# A nanobody against a Trichinella winged helix protein

The target is the LACTB2 winged helix domain-containing protein from Trichinella.

Target sequence: MGSTTVFEDLDSYMKSLKKLQSLAPDLIYPGHGSPIYDAVKRIQRYIDHRQRRENQIFNVLSQSKLPLTPMDIVQKIYNETPAMLHRAASINVLQHLEKLQKLGKTKKKDGKWKACV

Starting nanobody, numbered sequentially: QVQLVESGGGPVEAGGSLRLSCAASGRTFSIKYMAWFRQAPGKEREFLSVLDWSSGESSIADSVKGRFTMSRDPAKITVYLQMNGLKPEDTAVYYCAAVDDIEGALDLRDEGFHDWGQGTQVTVSS

Folding the sequences together gives this model.
């Protein structure tokens, strides 16, 4: 029963909602309070926030003179997040770093990360 | 999915206490985090507390720290919000929320939680 990350599921979910939106506009816009319209707005805000976090991660790395661990990054950008969530935050940071690595923007050595110039 | 049912709201005098309950049913094995939010009329939903289901550890928002506490009963698959020293400004609809994804809980924002209860009204009279 493994779970797909919300980020990956949301892409597929958003495509389905946009198809429904194109097929049933009256259902979606009956007064700007439709459940489908509200759900799309919530999902988009979540996606935008996740993108903002990814940008923060890259910026911290780009400004650092030393390679950083995921937890080093958590301590810089999740400082208002409760400590009980910091391990979870480091896993999330690692996922973003791996995505950025596939895009050629970060490199990893011995558990530490740096921005590619 | 997970169904969430809040209870325990109602009228209360200022300085009083209430304990809210939120019972979960359905695919409860997937729950990783549960949270309490509230929404006063005309305001956005406000985060109050989050609980890690596996450990039972919780965190409380600064605005209610020292007055509110969150706990769970794993046997009943239920979380609680104990509210002490209630004030008229605590008047709101209180919502229980759940998520099966670590990323959904990290920012303590309502758009990160996917399962919601119907809400229970708390009204604090002066």
């Amino acid at each position: 029963m493994g779970s797909t990350t919300v980020f990956e599921d949301l892409d597929s979910y958003m495509k389905s909602l946009k198809k429904l939106q194109s097929l049933a506009p009256d259902l979606i816009y009956p007064g700007h309070g439709s459940p489908i319209y509200d759900a799309v707005k919530r999902i988009q805000r979540y996606i935008d926030h996740r993108q903002r976090r990814e940008n923060q991660i890259f910026n911290v790395l780009s400004q650092s003179k030393l390679p950083l661990t995921p937890m080093d990054i958590v301590q810089k950008i999740y400082n208002e997040t409760p400590a009980m969530l910091h391990r979870a935050a480091s896993i999330n940071v690692l996922q973003h770093l791996e995505k950025l690595q596939k895009l050629g923007k970060t490199k990893k050595k011995d558990g530490k990360w740096k921005a590619c110039v | 999915q997970v169904q969430l049912v809040e209870s325990g709201g109602g009228p209360v005098e200022a300085g009083g206490s209430l304990r809210l309950s939120c019972a979960a049913s359905g695919r409860t094995f997937s729950i990783k985090y549960m949270a309490w939010f509230r929404q006063a009329p005309g305001k956005e939903r406000e985060f109050l507390s989050v609980l890690d289901w596996s450990s039972g550890e919780s965190s409380i928002a600064d605005s209610v720290k020292g007055r509110f506490t969150m706990s769970r009963d794993p046997a009943k698959i239920t979380v609680y919000l104990q509210m002490n020293g209630l004030k008229p400004e605590d008047t709101a609809v209180y919502y229980c929320a759940a998520v099966d994804d670590i990323e959904g809980a990290l920012d303590l924002r309502d758009e990160g939680f996917h399962d919601w209860g119907q809400g229970t009204q708390v009204t604090v009279s002066s």

All structures and effects described here are computed, not measured.

## CDR2 beside target Met84

Does S58T reduce binding to the target? The binder's Ser58 only grazes target Met84.

Prediction: No, binding holds. Threonine also just brushes Met84, so its extra methyl seems to add little. Elsewhere, binder Asp110 gains a salt bridge to target Arg45. The starting design remains the reference for comparison.

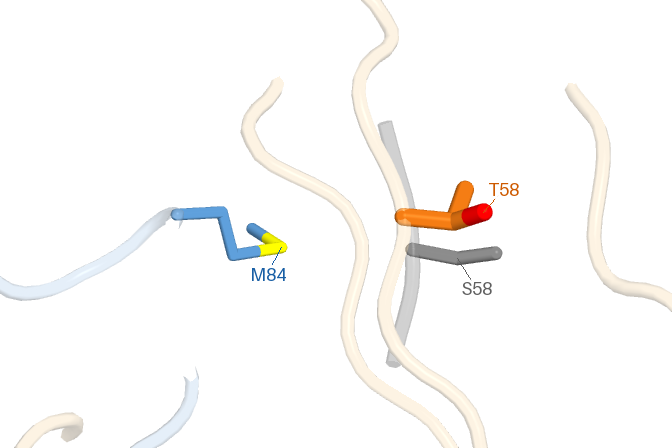
S58T near target Met84, with the old side chain gray, the new one orange and target residues blue. These views use one predicted model apiece and draw its polar contacts as dashes; a bond that most other predictions lack is treated as absent in the text.

## CDR3 along the target's helices

What is the expected affinity change for G104M/L106M/G112N? Binder Gly104 and Gly112 lightly touch target Tyr46, while Leu106 rests against target Tyr78, Ala88, Ala89 and Asn92.

Prediction: An increase. The binder shifts, and Met104 lies against target Tyr46 and His49. Met106 meets target Tyr78, Thr81 and Ala89, with a backbone hydrogen bond to Thr81, while Asn112 skims target His49. Binder Ile102 also reaches target Leu85 and Asn92. Added nonpolar contact may help, but no single swap can take the credit. This mutant becomes the reference.

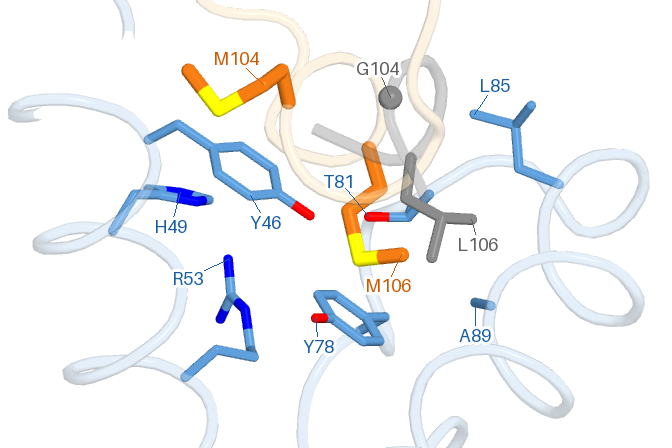
G104M and L106M among target Tyr46, His49, Tyr78, Thr81 and Ala89.

Would M106F leave the binder holding the target any differently from the reference? Binder Met106 sits among target Tyr78, Thr81 and Ala89.

Prediction: Yes, more weakly. Phenylalanine keeps the backbone hydrogen bond and contacts target Tyr78, Ala88, Ala89 and Asn92, but binder Ile102 loses target Leu85 and Asn92. The rigid ring may fit less easily than methionine's flexible chain. Met106 stays.

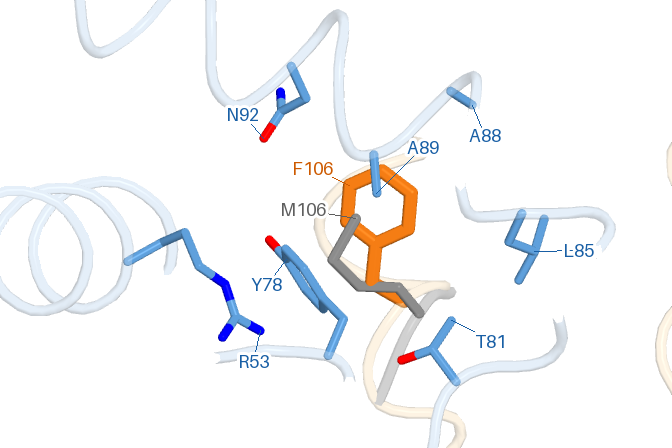
M106F beside target Tyr78, Thr81, Ala88, Ala89 and Asn92.

## CDR2 facing target Met84 and Leu85

Will V50F let the binder engage the target more strongly? Binder Val50 makes only glancing contact with target Met84 and Leu85.

Prediction: No, less strongly. The ring presses against both, but binder Tyr33 loses target Leu85 and Ile102 loses target Asn92. The added bulk appears to displace existing contacts, and Val50 is kept.

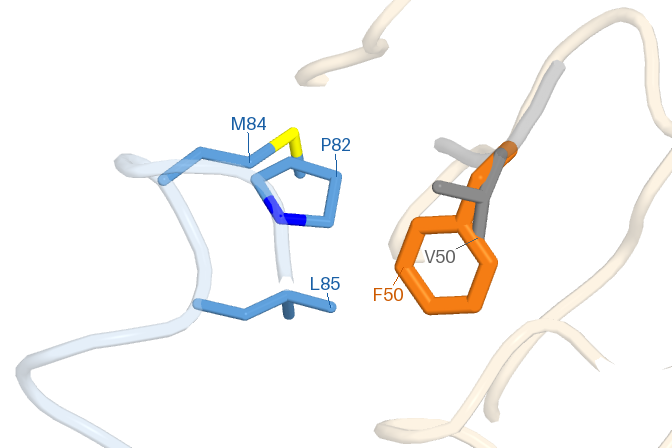
V50F facing target Pro82, Met84 and Leu85.

Does D52V enhance binding? Binder Asp52 lies at the edge of target Met84.

Prediction: No, binding is essentially unaltered. Valine makes fuller contact with Met84, a chemically suitable partner, yet this brings no clear benefit. The reference stands.

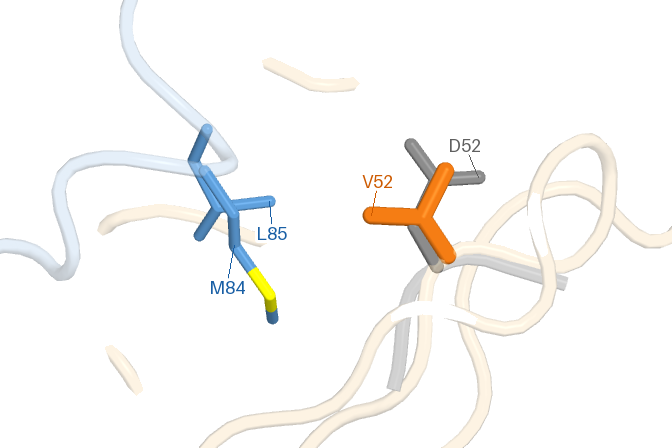
D52V next to target Met84 and Leu85.

## CDR3 around target Tyr46, His49 and Arg50

Is D101E affinity-enhancing, affinity-reducing or affinity-neutral? Binder Asp101 just reaches target Tyr46.

Prediction: Affinity-reducing. Glutamate settles against Tyr46, while binder Glu103 trades its links to target Arg50 and His96 for a hydrogen bond to target Tyr78. The charge is unchanged, so the extra length may be unsettling the loop. The swap is dropped.

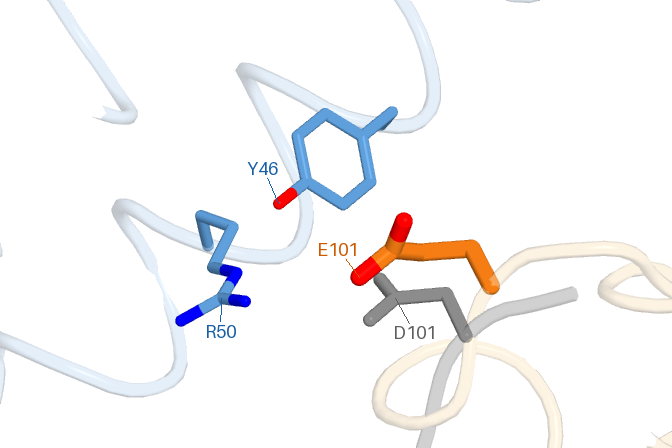
D101E near target Tyr46 and Arg50.

Does D101F reduce binding? It puts an aromatic ring where the binder's aspartate brushes target Tyr46.

Prediction: Yes, it reduces it. Phenylalanine contacts target Leu10 and Tyr46, but binder Ile102 loses target Leu85 and Asn92, and Glu103 loses its hydrogen bond to target His96. Both larger replacements fare worse, suggesting that a short side chain suits this position. Asp101 stays.

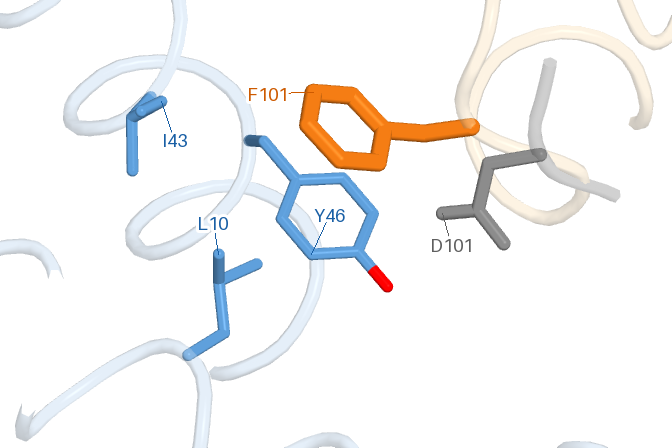
D101F with target Leu10, Ile43 and Tyr46.

What is the expected affinity change for E103Q? Binder Glu103 lies against target Arg50, Arg53 and Asn92, with a salt bridge to Arg50 and hydrogen bonds to Asn92 and His96.

Prediction: A decrease. Glutamine keeps the packing and the His96 bond but loses the salt bridge and the Asn92 bond. Since the shape barely changes, the negative charge probably matters between these arginines. Glu103 is retained.

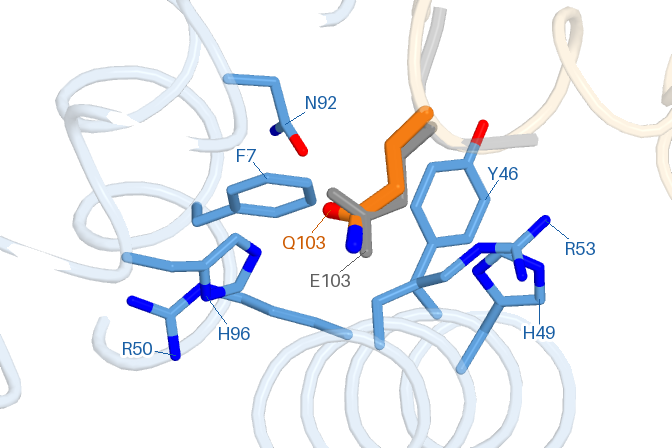
E103Q among target Arg50, Arg53, Asn92 and His96.

Would M104I make the binder bind any differently from the reference? Binder Met104 rests on target Tyr46 and His49.

Prediction: Yes, more weakly. Isoleucine touches the same residues, so the contacts alone do not explain the loss. Its shorter, branched chain may follow the rings less closely. The reference is unchanged.

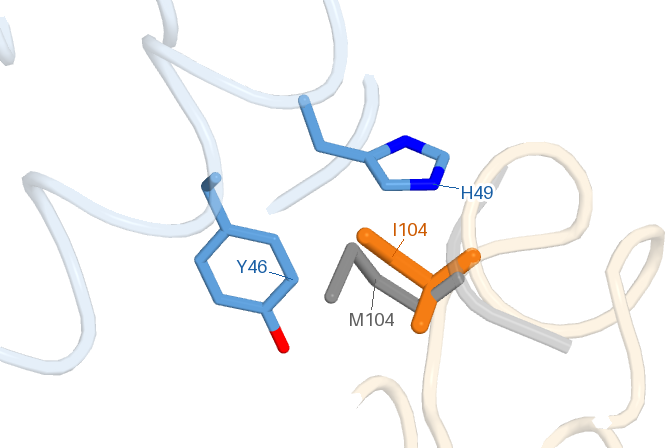
M104I against target Tyr46 and His49.

Will M104K let the binder engage the target more strongly? Here a positively charged chain replaces the binder methionine lying on target Tyr46 and His49.

Prediction: No, less strongly. Lysine finds no lasting contact, and binder Glu103 loses its links to target Arg50 and His96. Nearby target arginines may repel the new charge. Together with isoleucine, this suggests a preference for a long, flexible, uncharged chain. Met104 stays.

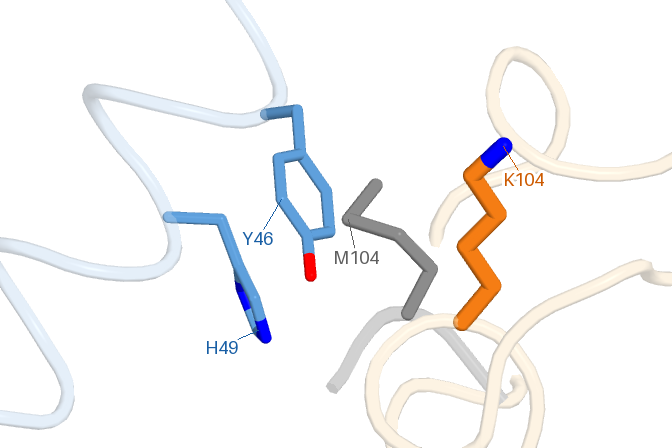
M104K near target Tyr46 and His49.

## The rim of CDR2

Does S54K enhance binding? Binder Ser54 has no consistent contact with the target.

Prediction: No, binding is about the same. Lysine also stays clear of the target, which probably explains why its charge is tolerated. The swap is not carried forward.

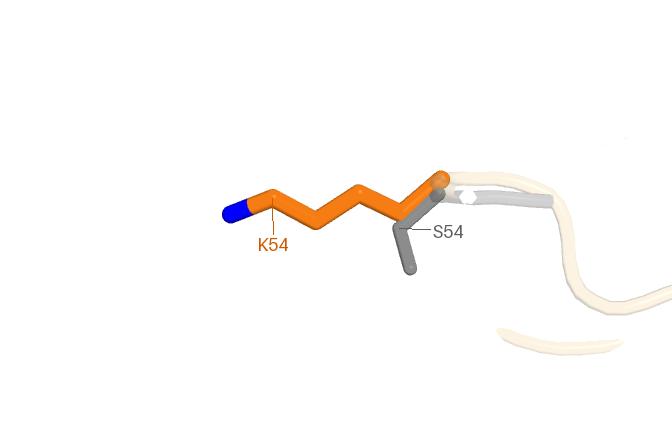
S54K, with no target residue close enough to draw.

Is D52Y affinity-enhancing, affinity-reducing or affinity-neutral? The binder's Asp52 only grazes target Met84.

Prediction: Affinity-reducing. Tyrosine gets no better hold on Met84, and binder Ile102 loses target Asn92. Since valine is tolerated here, the ring's bulk is a likelier cause than the missing charge. Asp52 remains.

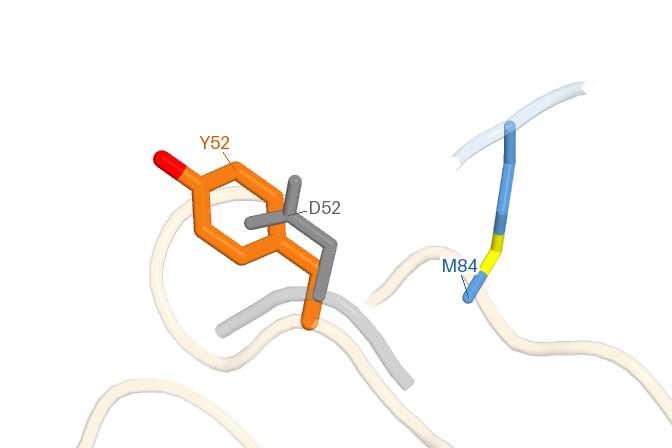
D52Y beside target Met84.

## CDR2 and the polar contacts of CDR3

Does L51W/D107S/H114D reduce binding? Binder Leu51 skims target Met84, and His114 lies against target Arg42. Binder Asp107 forms a hydrogen bond with target His49 and a salt bridge with target Arg53.

Prediction: Yes, it reduces it greatly. No reliable bound arrangement emerges, so new contacts cannot be described. Removing the salt bridge or fitting in a bulky tryptophan could each be costly, but the swaps cannot be separated. All are discarded.

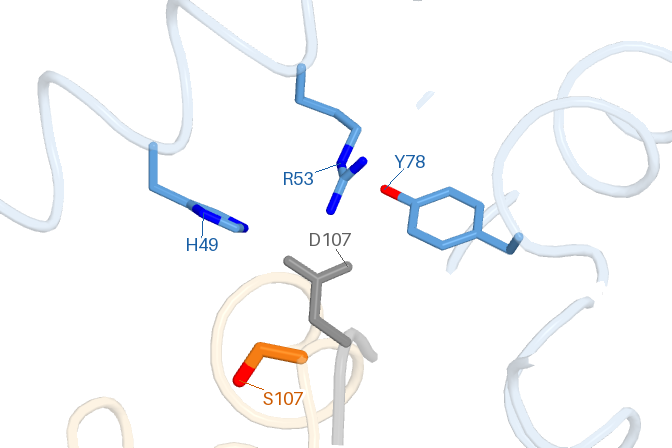
D107S near target His49, Arg53 and Tyr78.

## CDR1 opposite target Leu85

What is the expected affinity change for Y33E? The ring of binder Tyr33 leans on target Leu85.

Prediction: An increase. Glutamate scarcely touches Leu85, and the binder repositions. Its Glu103 gives up links to target Arg50 and His96 and forms hydrogen bonds with target His49 and Tyr78. Similar exchanges occur in weaker mutants, so they do not explain the gain by themselves. Removing the ring may let the binder settle better, or the added negative charge may suit this basic target. This mutant becomes the reference.

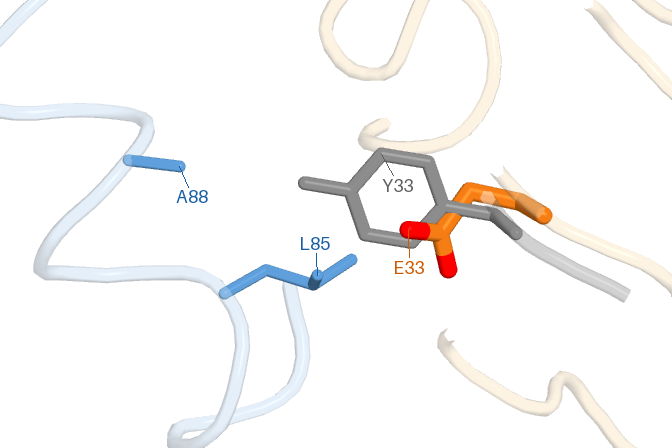
Y33E opposite target Leu85 and Ala88.

## The outer side of CDR3

Would R109K leave the binder binding any differently from the reference? Binder Arg109 makes no sustained contact with the target.

Prediction: Yes, more strongly. Lysine keeps the charge and likewise stays off the target, so direct contacts offer no explanation. An effect on the loop's shape is possible. The swap is kept.

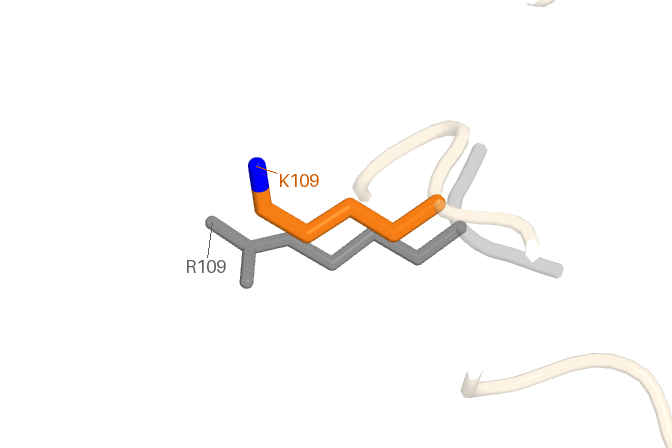
R109K, with no target residue near enough to show.

## What this target wants

The best design is Y33E/G104M/L106M/R109K/G112N, predicted to bind far better than the start.

Final sequence: QVQLVESGGGPVEAGGSLRLSCAASGRTFSIKEMAWFRQAPGKEREFLSVLDWSSGESSIADSVKGRFTMSRDPAKITVYLQMNGLKPEDTAVYYCAAVDDIEMAMDLKDENFHDWGQGTQVTVSS

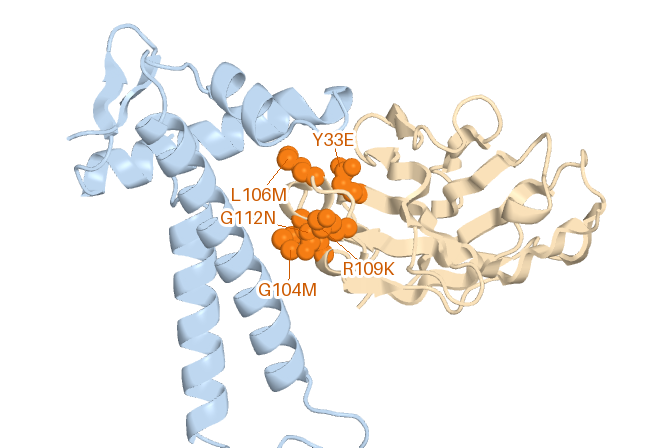
The final complex, with the target pale blue, the binder pale orange and the changed side chains as orange spheres.

The predictions favor an acidic CDR3 facing the target's basic helix. In the final model, binder Asp100 pairs with target Arg42, Asp101 with Arg50, and both Glu103 and Asp107 with Arg53. Glu103 also hydrogen bonds to target His49, Tyr78 and Asn92. Position 101 does best with short aspartate, and position 103 with its charge intact.

They also favor flexible, nonpolar chains at binder positions 104 and 106. Met104 covers target Arg45, Tyr46 and His49, while Met106 nestles among target Tyr78, Thr81, Leu85, Ala88 and Ala89. At the edges, binder Glu57 meets target Met84, Ser59 and Leu108 meet Pro82, and His114 meets Arg42. Glutamate is preferred to tyrosine at binder position 33, and lysine to arginine at 109, for reasons that remain uncertain.

The predictions argue against aromatic rings at binder positions 50, 52, 101 and 106, and against isoleucine or lysine at 104. On this target, an added contact often comes at the expense of a neighbor's.